Designing a small helical binder for an HscB homolog

A methionine sits at the center of this site on the co-chaperone protein HscB homolog from Betaproteobacteria, with hydrophobic neighbors on one side and acidic ones on the other. A 70-residue minibinder meets it with its second and third helices. All structures and binding changes here are computational predictions, not measurements.

Target sequence: MNLQSDDFELFGVPRRFAQERSALDARWKELQREAHPDRHTASNAAVQRQAMQWSVRINEAYQRIKDPLRRAAYLCELNGAPIRAEDNTAMPADFLVQQMEWREALEDAENLAEVDALEAQVHQARRTTLERCADFIDQQQDYAAAARQVRALMFIARFALDIERKQEQLGQ

Starting binder: SLLERLLRELRERAAELAARFARGEVEDPAEEEFRFAREFAKRYGPELTPEERFEYYAVAGQYYFQLADL

In silico complex, binder last:
């Protein structure tokens, strides 16, 4: 195992979208226990520096693979389908229309009940899009199609922040 | 057609907003495009068929996200 291993290799888990969060958490605790600088305080400076590098690398890997959006993006990149590739930027018309309709609904919402109803629609769209990512990555190995779903997730996440701001505004 | 005119206005506005963004004259060009598209849809939308309104918003969404990527 070395610093050039991908995050899945580092964690000893399959290189796929489907992961068990509890398994990732357990592996993270094991790796941190072995690499934590406090276990090496009696060692020379070079060993302590190496332990620090491993601790940082382990945390970076954990943060990237524990989040489904970042995990999917990483898998697409590992397989030659970067998210912002010029030949994979088109979004389906129905997705684009939905995004405009969501923004209209949010602007027009006058109370928390209306915003919460919109939030439920957004959460359902996120779940559906994640299911498509899982299928494209794990079943079809269609990383170009998966990358388009990751872009959709990024737009959905961006809109979810706008929903939170409106909820805070109306909750005051 | 009316739809063709409205689509041309969306394109021209998006290009103007991108240029103004590059000059530091607008902070959120995507939001400006959204509001422009919505105002035009309110004003002229009753004259469009449901299929034409769908195409209008699909194109508006495309320009919105192109501007958001700046």
């Amino acid at each position: 195992m070395n610093l050039q291993s991908d995050d899945f290799e580092l964690f000893g888990v399959p290189r796929r979208f489907a992961q068990e969060r509890s398994a990732l958490d357990a592996r993270w605790k094991e790796l941190q226990r072995e690499a934590h600088p406090d276990r090496h305080t009696a060692s020379n400076a070079a060993v302590q520096r190496q332990a620090m590098q491993w601790s940082v690398r382990i945390n970076e890997a954990y943060q990237r693979i524990k989040d489904p959006l970042r995990r999917a993006a990483y898998l697409c990149e590992l397989n030659g389908a970067p998210i912002r590739a010029e030949d994979n930027t088109a979004m389906p018309a129905d997705f684009l229309v939905q995004q405009m309709e969501w923004r209209e609904a949010l602007e027009d919402a006058e109370n928390l009940a209306e915003v919460d109803a919109l939030e439920a629609q957004v959460h359902q769209a996120r779940r559906t899009t994640l299911e498509r990512c899982a299928d494209f990555i794990d079943q079809q190995q269609d990383y170009a199609a998966a990358a388009r779903q990751v872009r959709a997730l990024m737009f959905i996440a961006r809109f979810a922040l706008d929903i939170e701001r409106k909820q805070e505004q109306l909750g005051q | 057609s009316l739809l063709e005119r409205l689509l041309r206005e969306l394109r021209e506005r998006a290009a103007e907003l991108a240029a103004r963004f590059a000059r530091g004259e607008v902070e959120d060009p995507a939001e400006e495009e959204f509001r422009f598209a919505r105002e035009f849809a309110k004003r002229y939308g009753p004259e469009l068929t449901p299929e034409e309104r769908f195409e209008y918003y699909a194109v508006a969404g495309q320009y919105y996200f192109q501007l958001a990527d700046l």

Positions up to 70 refer here to the binder, and higher ones to the target. Initially, binder Phe34 and Tyr64 flank that methionine, Met100. Binder Arg35 and Arg38 pair with the acidic patch around Glu107, while Phe54 and Phe65 cover Val97 and Leu96, respectively. Each variant is made from, and compared with, the best binder so far, called the working design.

Checked in silico, Phe65→Leu/Asp69→Thr looks like a downgrade. In the starting binder, Phe65 lies against target Leu96, Gln99 and Phe155, and Asp69 forms a salt bridge with Arg151. Threonine lacks the charge for that bridge, but the variant cannot be placed reliably on the target, so neither edit can be singled out.

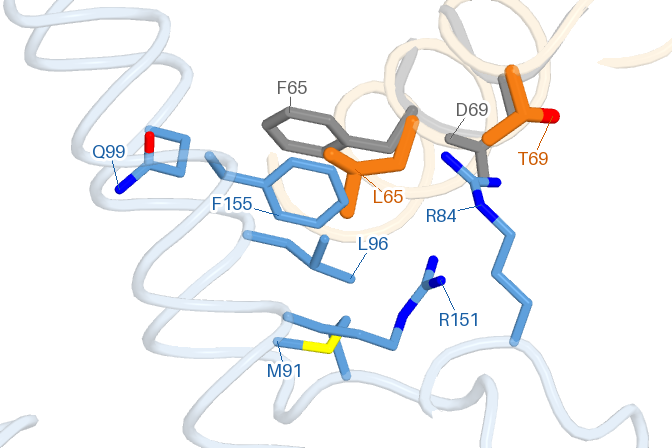
Phe65→Leu/Asp69→Thr on the earlier pose, with old side chains gray, new ones orange, and target residues including Leu96, Arg151 and Phe155 blue. Each close-up shows one of several predicted models, with close polar atoms joined by dashes; the text counts only contacts that most of the models share.

The predicted verdict on Phe54→Tyr/Ala68→Leu is improved binding. Tyr54 keeps the ring's contacts with target Ala93 and Val97 and adds a hydrogen bond to the Asp94 backbone. Farther along helix 3, Ala68 only grazes Arg158, whereas the longer leucine rests against both Arg158 and Phe155. Either gain could matter, and both edits enter the working design.

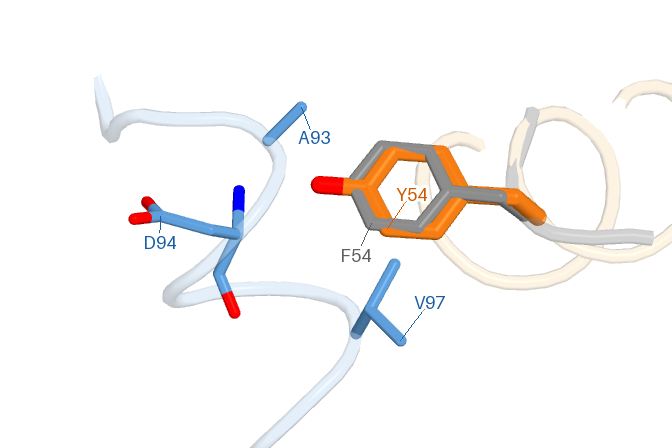
Phe54→Tyr beside target Ala93, Asp94 and Val97.

Assessed computationally, Arg38→His/Gly61→Val underperforms the working design by a wide margin. Arg38, on helix 2, forms salt bridges with target Glu104, Glu107 and Asp108, which a shorter, mostly neutral histidine is unlikely to sustain. Gly61 sits just within reach of Leu96 and Met100, where valine might crowd the interface. With no dependable placement for the variant, both explanations remain inferences.

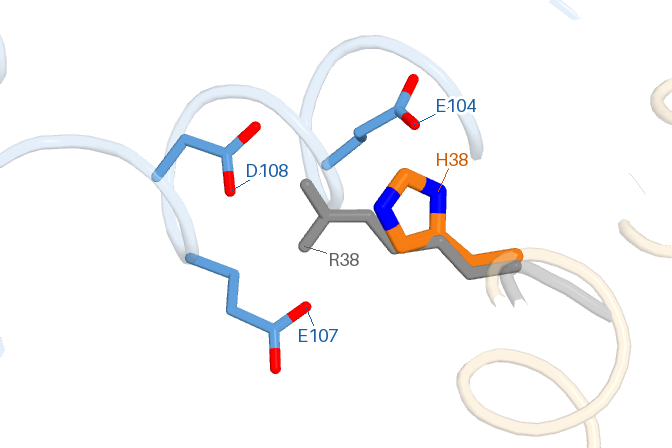
Arg38→His on the earlier pose, near target Glu104, Glu107 and Asp108.

Following Tyr54→Met/Ala60→Tyr, predicted binding is greatly reduced. No convincing bound arrangement emerges. Methionine has neither the ring nor the hydroxyl that Tyr54 presents to target Ala93, Asp94 and Val97. Ala60 only brushes Met100, and there may be too little room there for tyrosine.

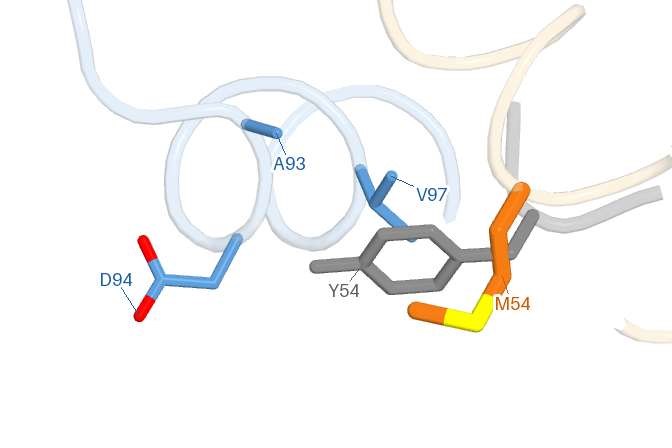
Tyr54→Met on the earlier pose, near target Ala93, Asp94 and Val97.

As a variant of the working design, Arg38→Met/Gln66→His is predicted to be a weaker binder. Met38 still leans on target Glu104 but loses arginine's salt bridges, suggesting that a long side chain cannot substitute for charge here. His66 also gives up glutamine's contact with Thr89, so the cost may be shared.

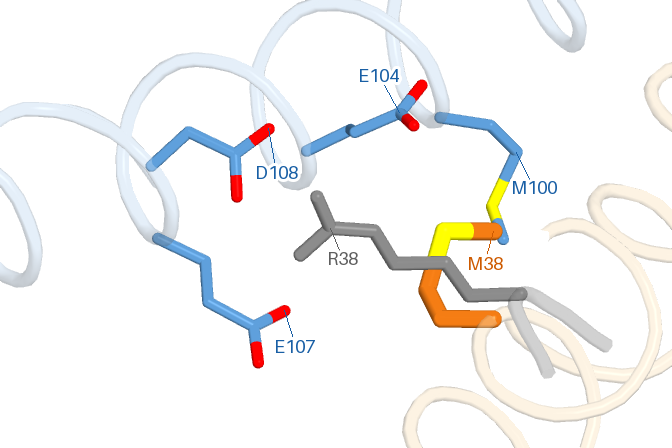
Arg38→Met with target Met100, Glu104, Glu107 and Asp108.

In silico, the affinity of Tyr57→Arg/Tyr64→Phe improves greatly over the working design. Tyr57 touches target Val97 and Met100 and hydrogen-bonds to Glu104; arginine instead forms salt bridges with Glu101 and Glu104. Phe64 stays against Met100 and Arg103 but loses the hydrogen bond to Arg103, and another between binder Asp69 and target Asn88 disappears. Better charge pairing plausibly outweighs these losses, although neither edit is tested alone. Both are carried forward.

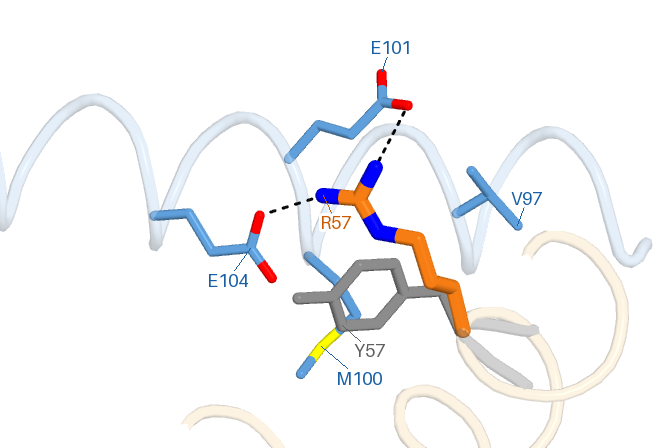
Tyr57→Arg among target Val97, Met100, Glu101 and Glu104.

Checked in silico, Phe65→Ile/Leu68→Glu looks like a severe downgrade. Phe65 and Leu68 both contact target Phe155, and the Leu68 backbone hydrogen-bonds to Arg158. Glutamate might seem a natural partner for that arginine, but it would also put a charge beside a nonpolar ring. Isoleucine, branched close to the backbone, may fit poorly too. The variant's position is too uncertain to tell.

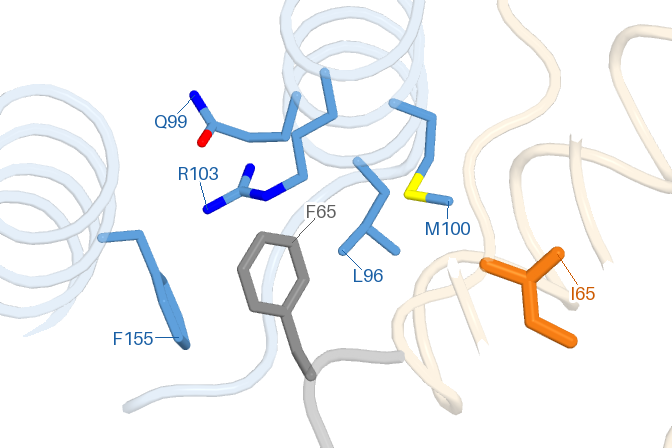
Phe65→Ile on the earlier pose, near target Leu96, Gln99, Arg103 and Phe155.

The computed verdict on Leu6→Ile/Leu68→Glu is sharply reduced binding. Again the binder has no reliable placement. Leu6, on helix 1, makes no lasting contact with the target, so suspicion falls on the recurring glutamate and the loss of leucine's packing against Phe155 and Arg158. An effect of Ile6 on the binder's fold remains possible.

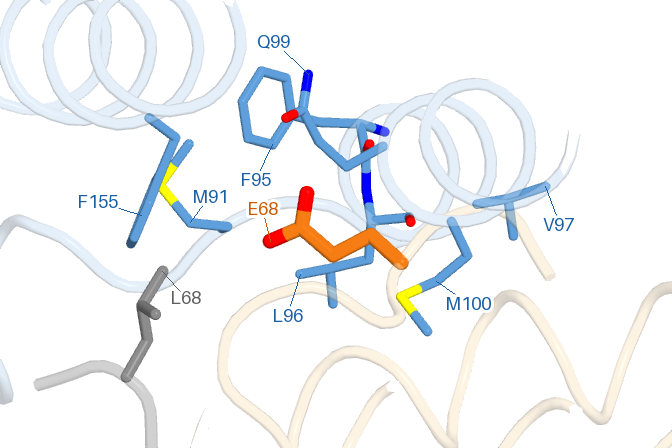
Leu68→Glu on the earlier pose, with target Phe95, Leu96 and Phe155.

Assessed computationally, Tyr54→His/Arg57→His underperforms the working design. His54 does much of what tyrosine does, touching target Val97 and hydrogen-bonding to Asp94. His57, however, trades the salt bridges to Glu101 and Glu104 for contact with Val97, which seems the likelier cost. The backbone hydrogen bond from binder Leu68 to Arg158 is also lost.

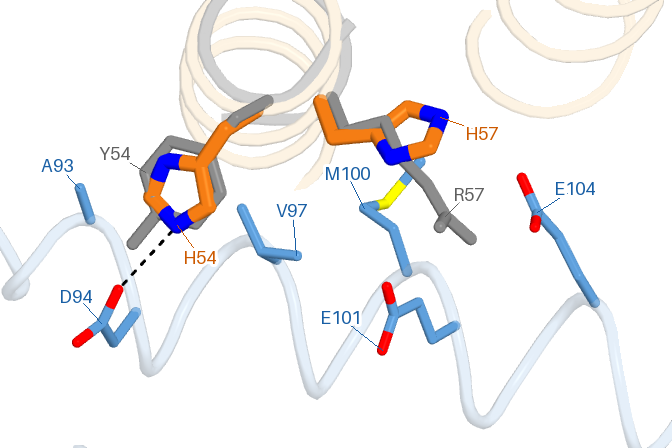
Tyr54→His/Arg57→His with target Asp94, Val97, Glu101 and Glu104.

Following Arg57→Ala/Gln62→Phe, modelled binding falls steeply. Alanine cannot replace arginine's bridges to target Glu101 and Glu104, and phenylalanine adds bulk where Gln62 only skims Leu96. No trustworthy complex is available to show whether that ring fits.

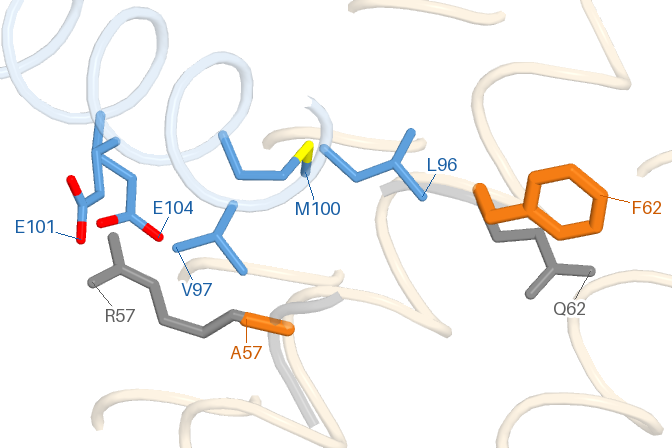
Arg57→Ala/Gln62→Phe on the earlier pose, near target Leu96, Glu101 and Glu104.

As a variant of the working design, Ala37→Tyr/Phe65→Leu is predicted to be a stronger binder. Ala37 has no steady contact with the target, but tyrosine reaches from helix 2 to Met100 and Glu104, hydrogen-bonding to the latter. Leu65 keeps Leu96, Gln99 and Phe155 as neighbors and exchanges Arg103 for Phe95. Elsewhere, binder Arg57 gains contact with Met100 and Asp69 with Phe155, while Tyr54 loses its hydrogen bond to Asp94. Both edits are kept. Notice that Leu65 also appears in the first variant, which fares worse: a paired result can reflect the companion edit or the surrounding design.

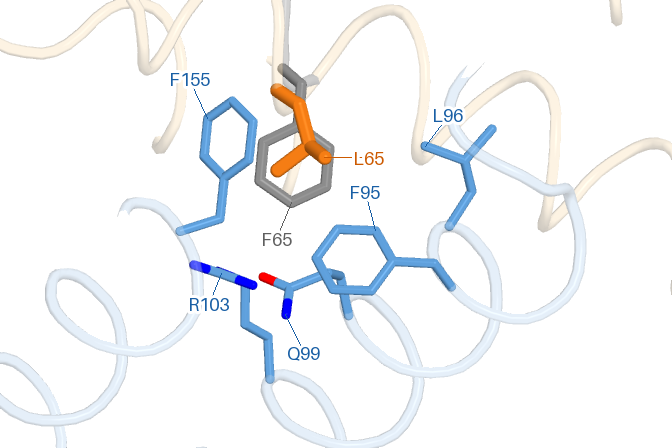
Phe65→Leu among target Phe95, Leu96, Gln99, Arg103 and Phe155.

In silico, the affinity of Arg57→Ile/Ala60→Val declines sharply relative to the working design. Arg57 lies along target Val97 and Met100 while bridging Glu101 and Glu104, and Ala60 just reaches Met100. Neither replacement holds a steady contact. The whole binder shifts, and its Arg35 loses the salt bridge to Glu107, so the disruption extends beyond the edited helix.

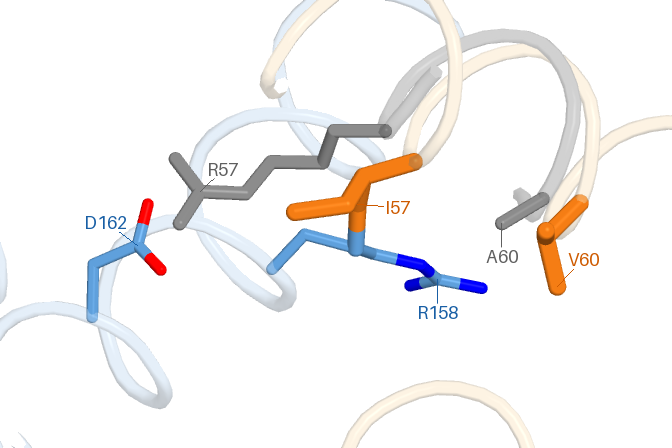
Arg57→Ile/Ala60→Val with the old binder laid onto the new pose, showing target Arg158 and Asp162.

Checked in silico, Phe34→Ile/Leu68→Val looks like a major downgrade. Phe34 spans target Met100, Arg103 and Glu104, while Leu68 reaches Phe155 and Arg158. Both replacements are smaller and branch near the backbone, which may spoil the packing or weaken the helices, though the variant's contacts cannot be assigned with confidence.

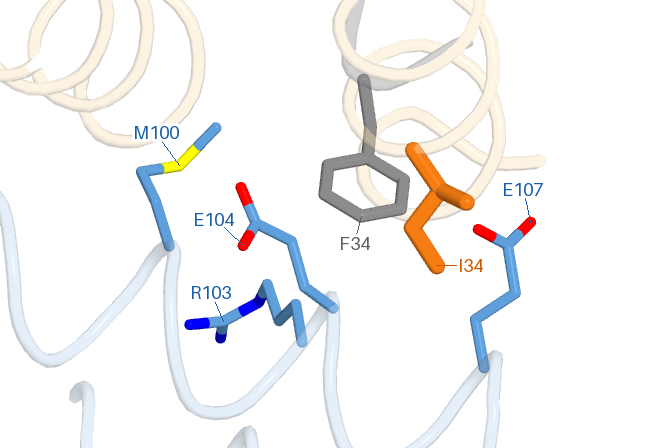
Phe34→Ile on the earlier pose, near target Met100, Arg103 and Glu104.

The predicted verdict on Arg57→Tyr/Ala60→Ile is much weaker binding. The restored tyrosine touches only target Val97, giving up the bridges to Glu101 and Glu104. Ile60 makes fuller contact with Met100 than alanine does, and binder Tyr54 regains Ala93, but the added packing apparently cannot repay the lost charge pairing.

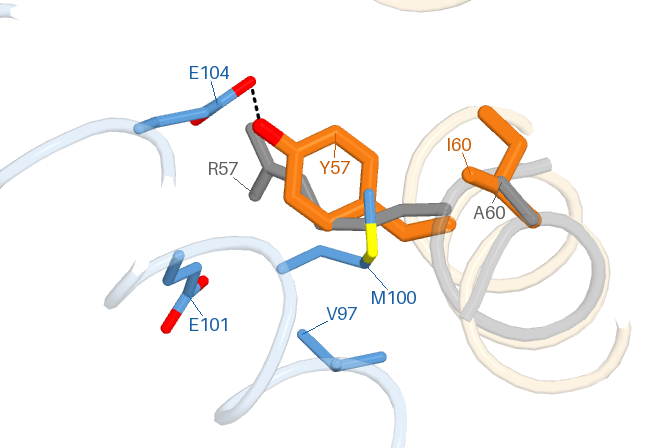
Arg57→Tyr/Ala60→Ile with target Val97, Met100, Glu101 and Glu104.

Assessed computationally, Arg38→Asn/Tyr54→Asn falls far short of the working design. The variant finds no well-defined position on the target. Short, neutral asparagine probably replaces neither the bridges from Arg38 to Glu107 and Asp108 nor the cover that Tyr54 gives Val97.

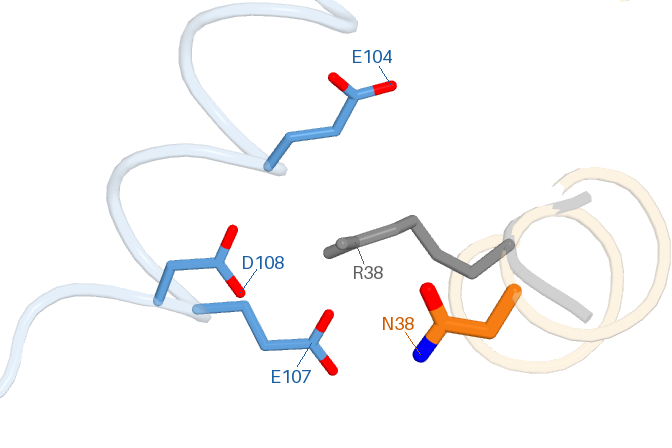
Arg38→Asn on the earlier pose, near target Glu104, Glu107 and Asp108.

The best design overall therefore carries Ala37→Tyr/Phe54→Tyr/Tyr57→Arg/Tyr64→Phe/Phe65→Leu/Ala68→Leu. It is predicted to bind far better than the starting binder, with a confidently modelled interface.

Final binder: SLLERLLRELRERAAELAARFARGEVEDPAEEEFRFYREFAKRYGPELTPEERYEYRAVAGQYFLQLLDL

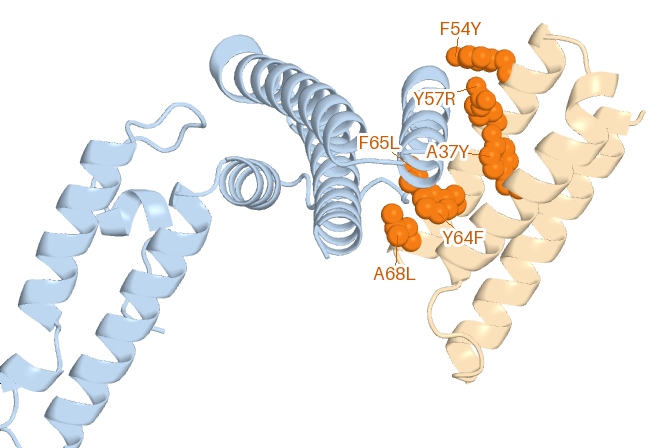
The whole final complex, with the target pale blue, the binder pale orange, and side chains that differ from the start as orange spheres.

The predictions favor long, positive side chains facing the target's acidic residues: Arg57 for Glu101 and Glu104, Arg38 for Glu107 and Asp108, and Arg35 for Glu107. Around Met100 they favor aromatic rings at binder positions 34, 37 and 64, with Tyr54 covering nearby Val97. The patch around target Phe155 suits nonpolar Leu65 and Leu68, while binder Asp69 pairs with Arg158 at its edge.

They disfavor replacing Arg38 or Arg57, putting a negative charge at 68, and shrinking the side chains at 34, 54 or 68. Variants that add bulk at 60, 61 or 62 also fare badly. Because every edit comes with a partner, these cautions are firmest where a pattern recurs, as it does for the two arginines and Leu68.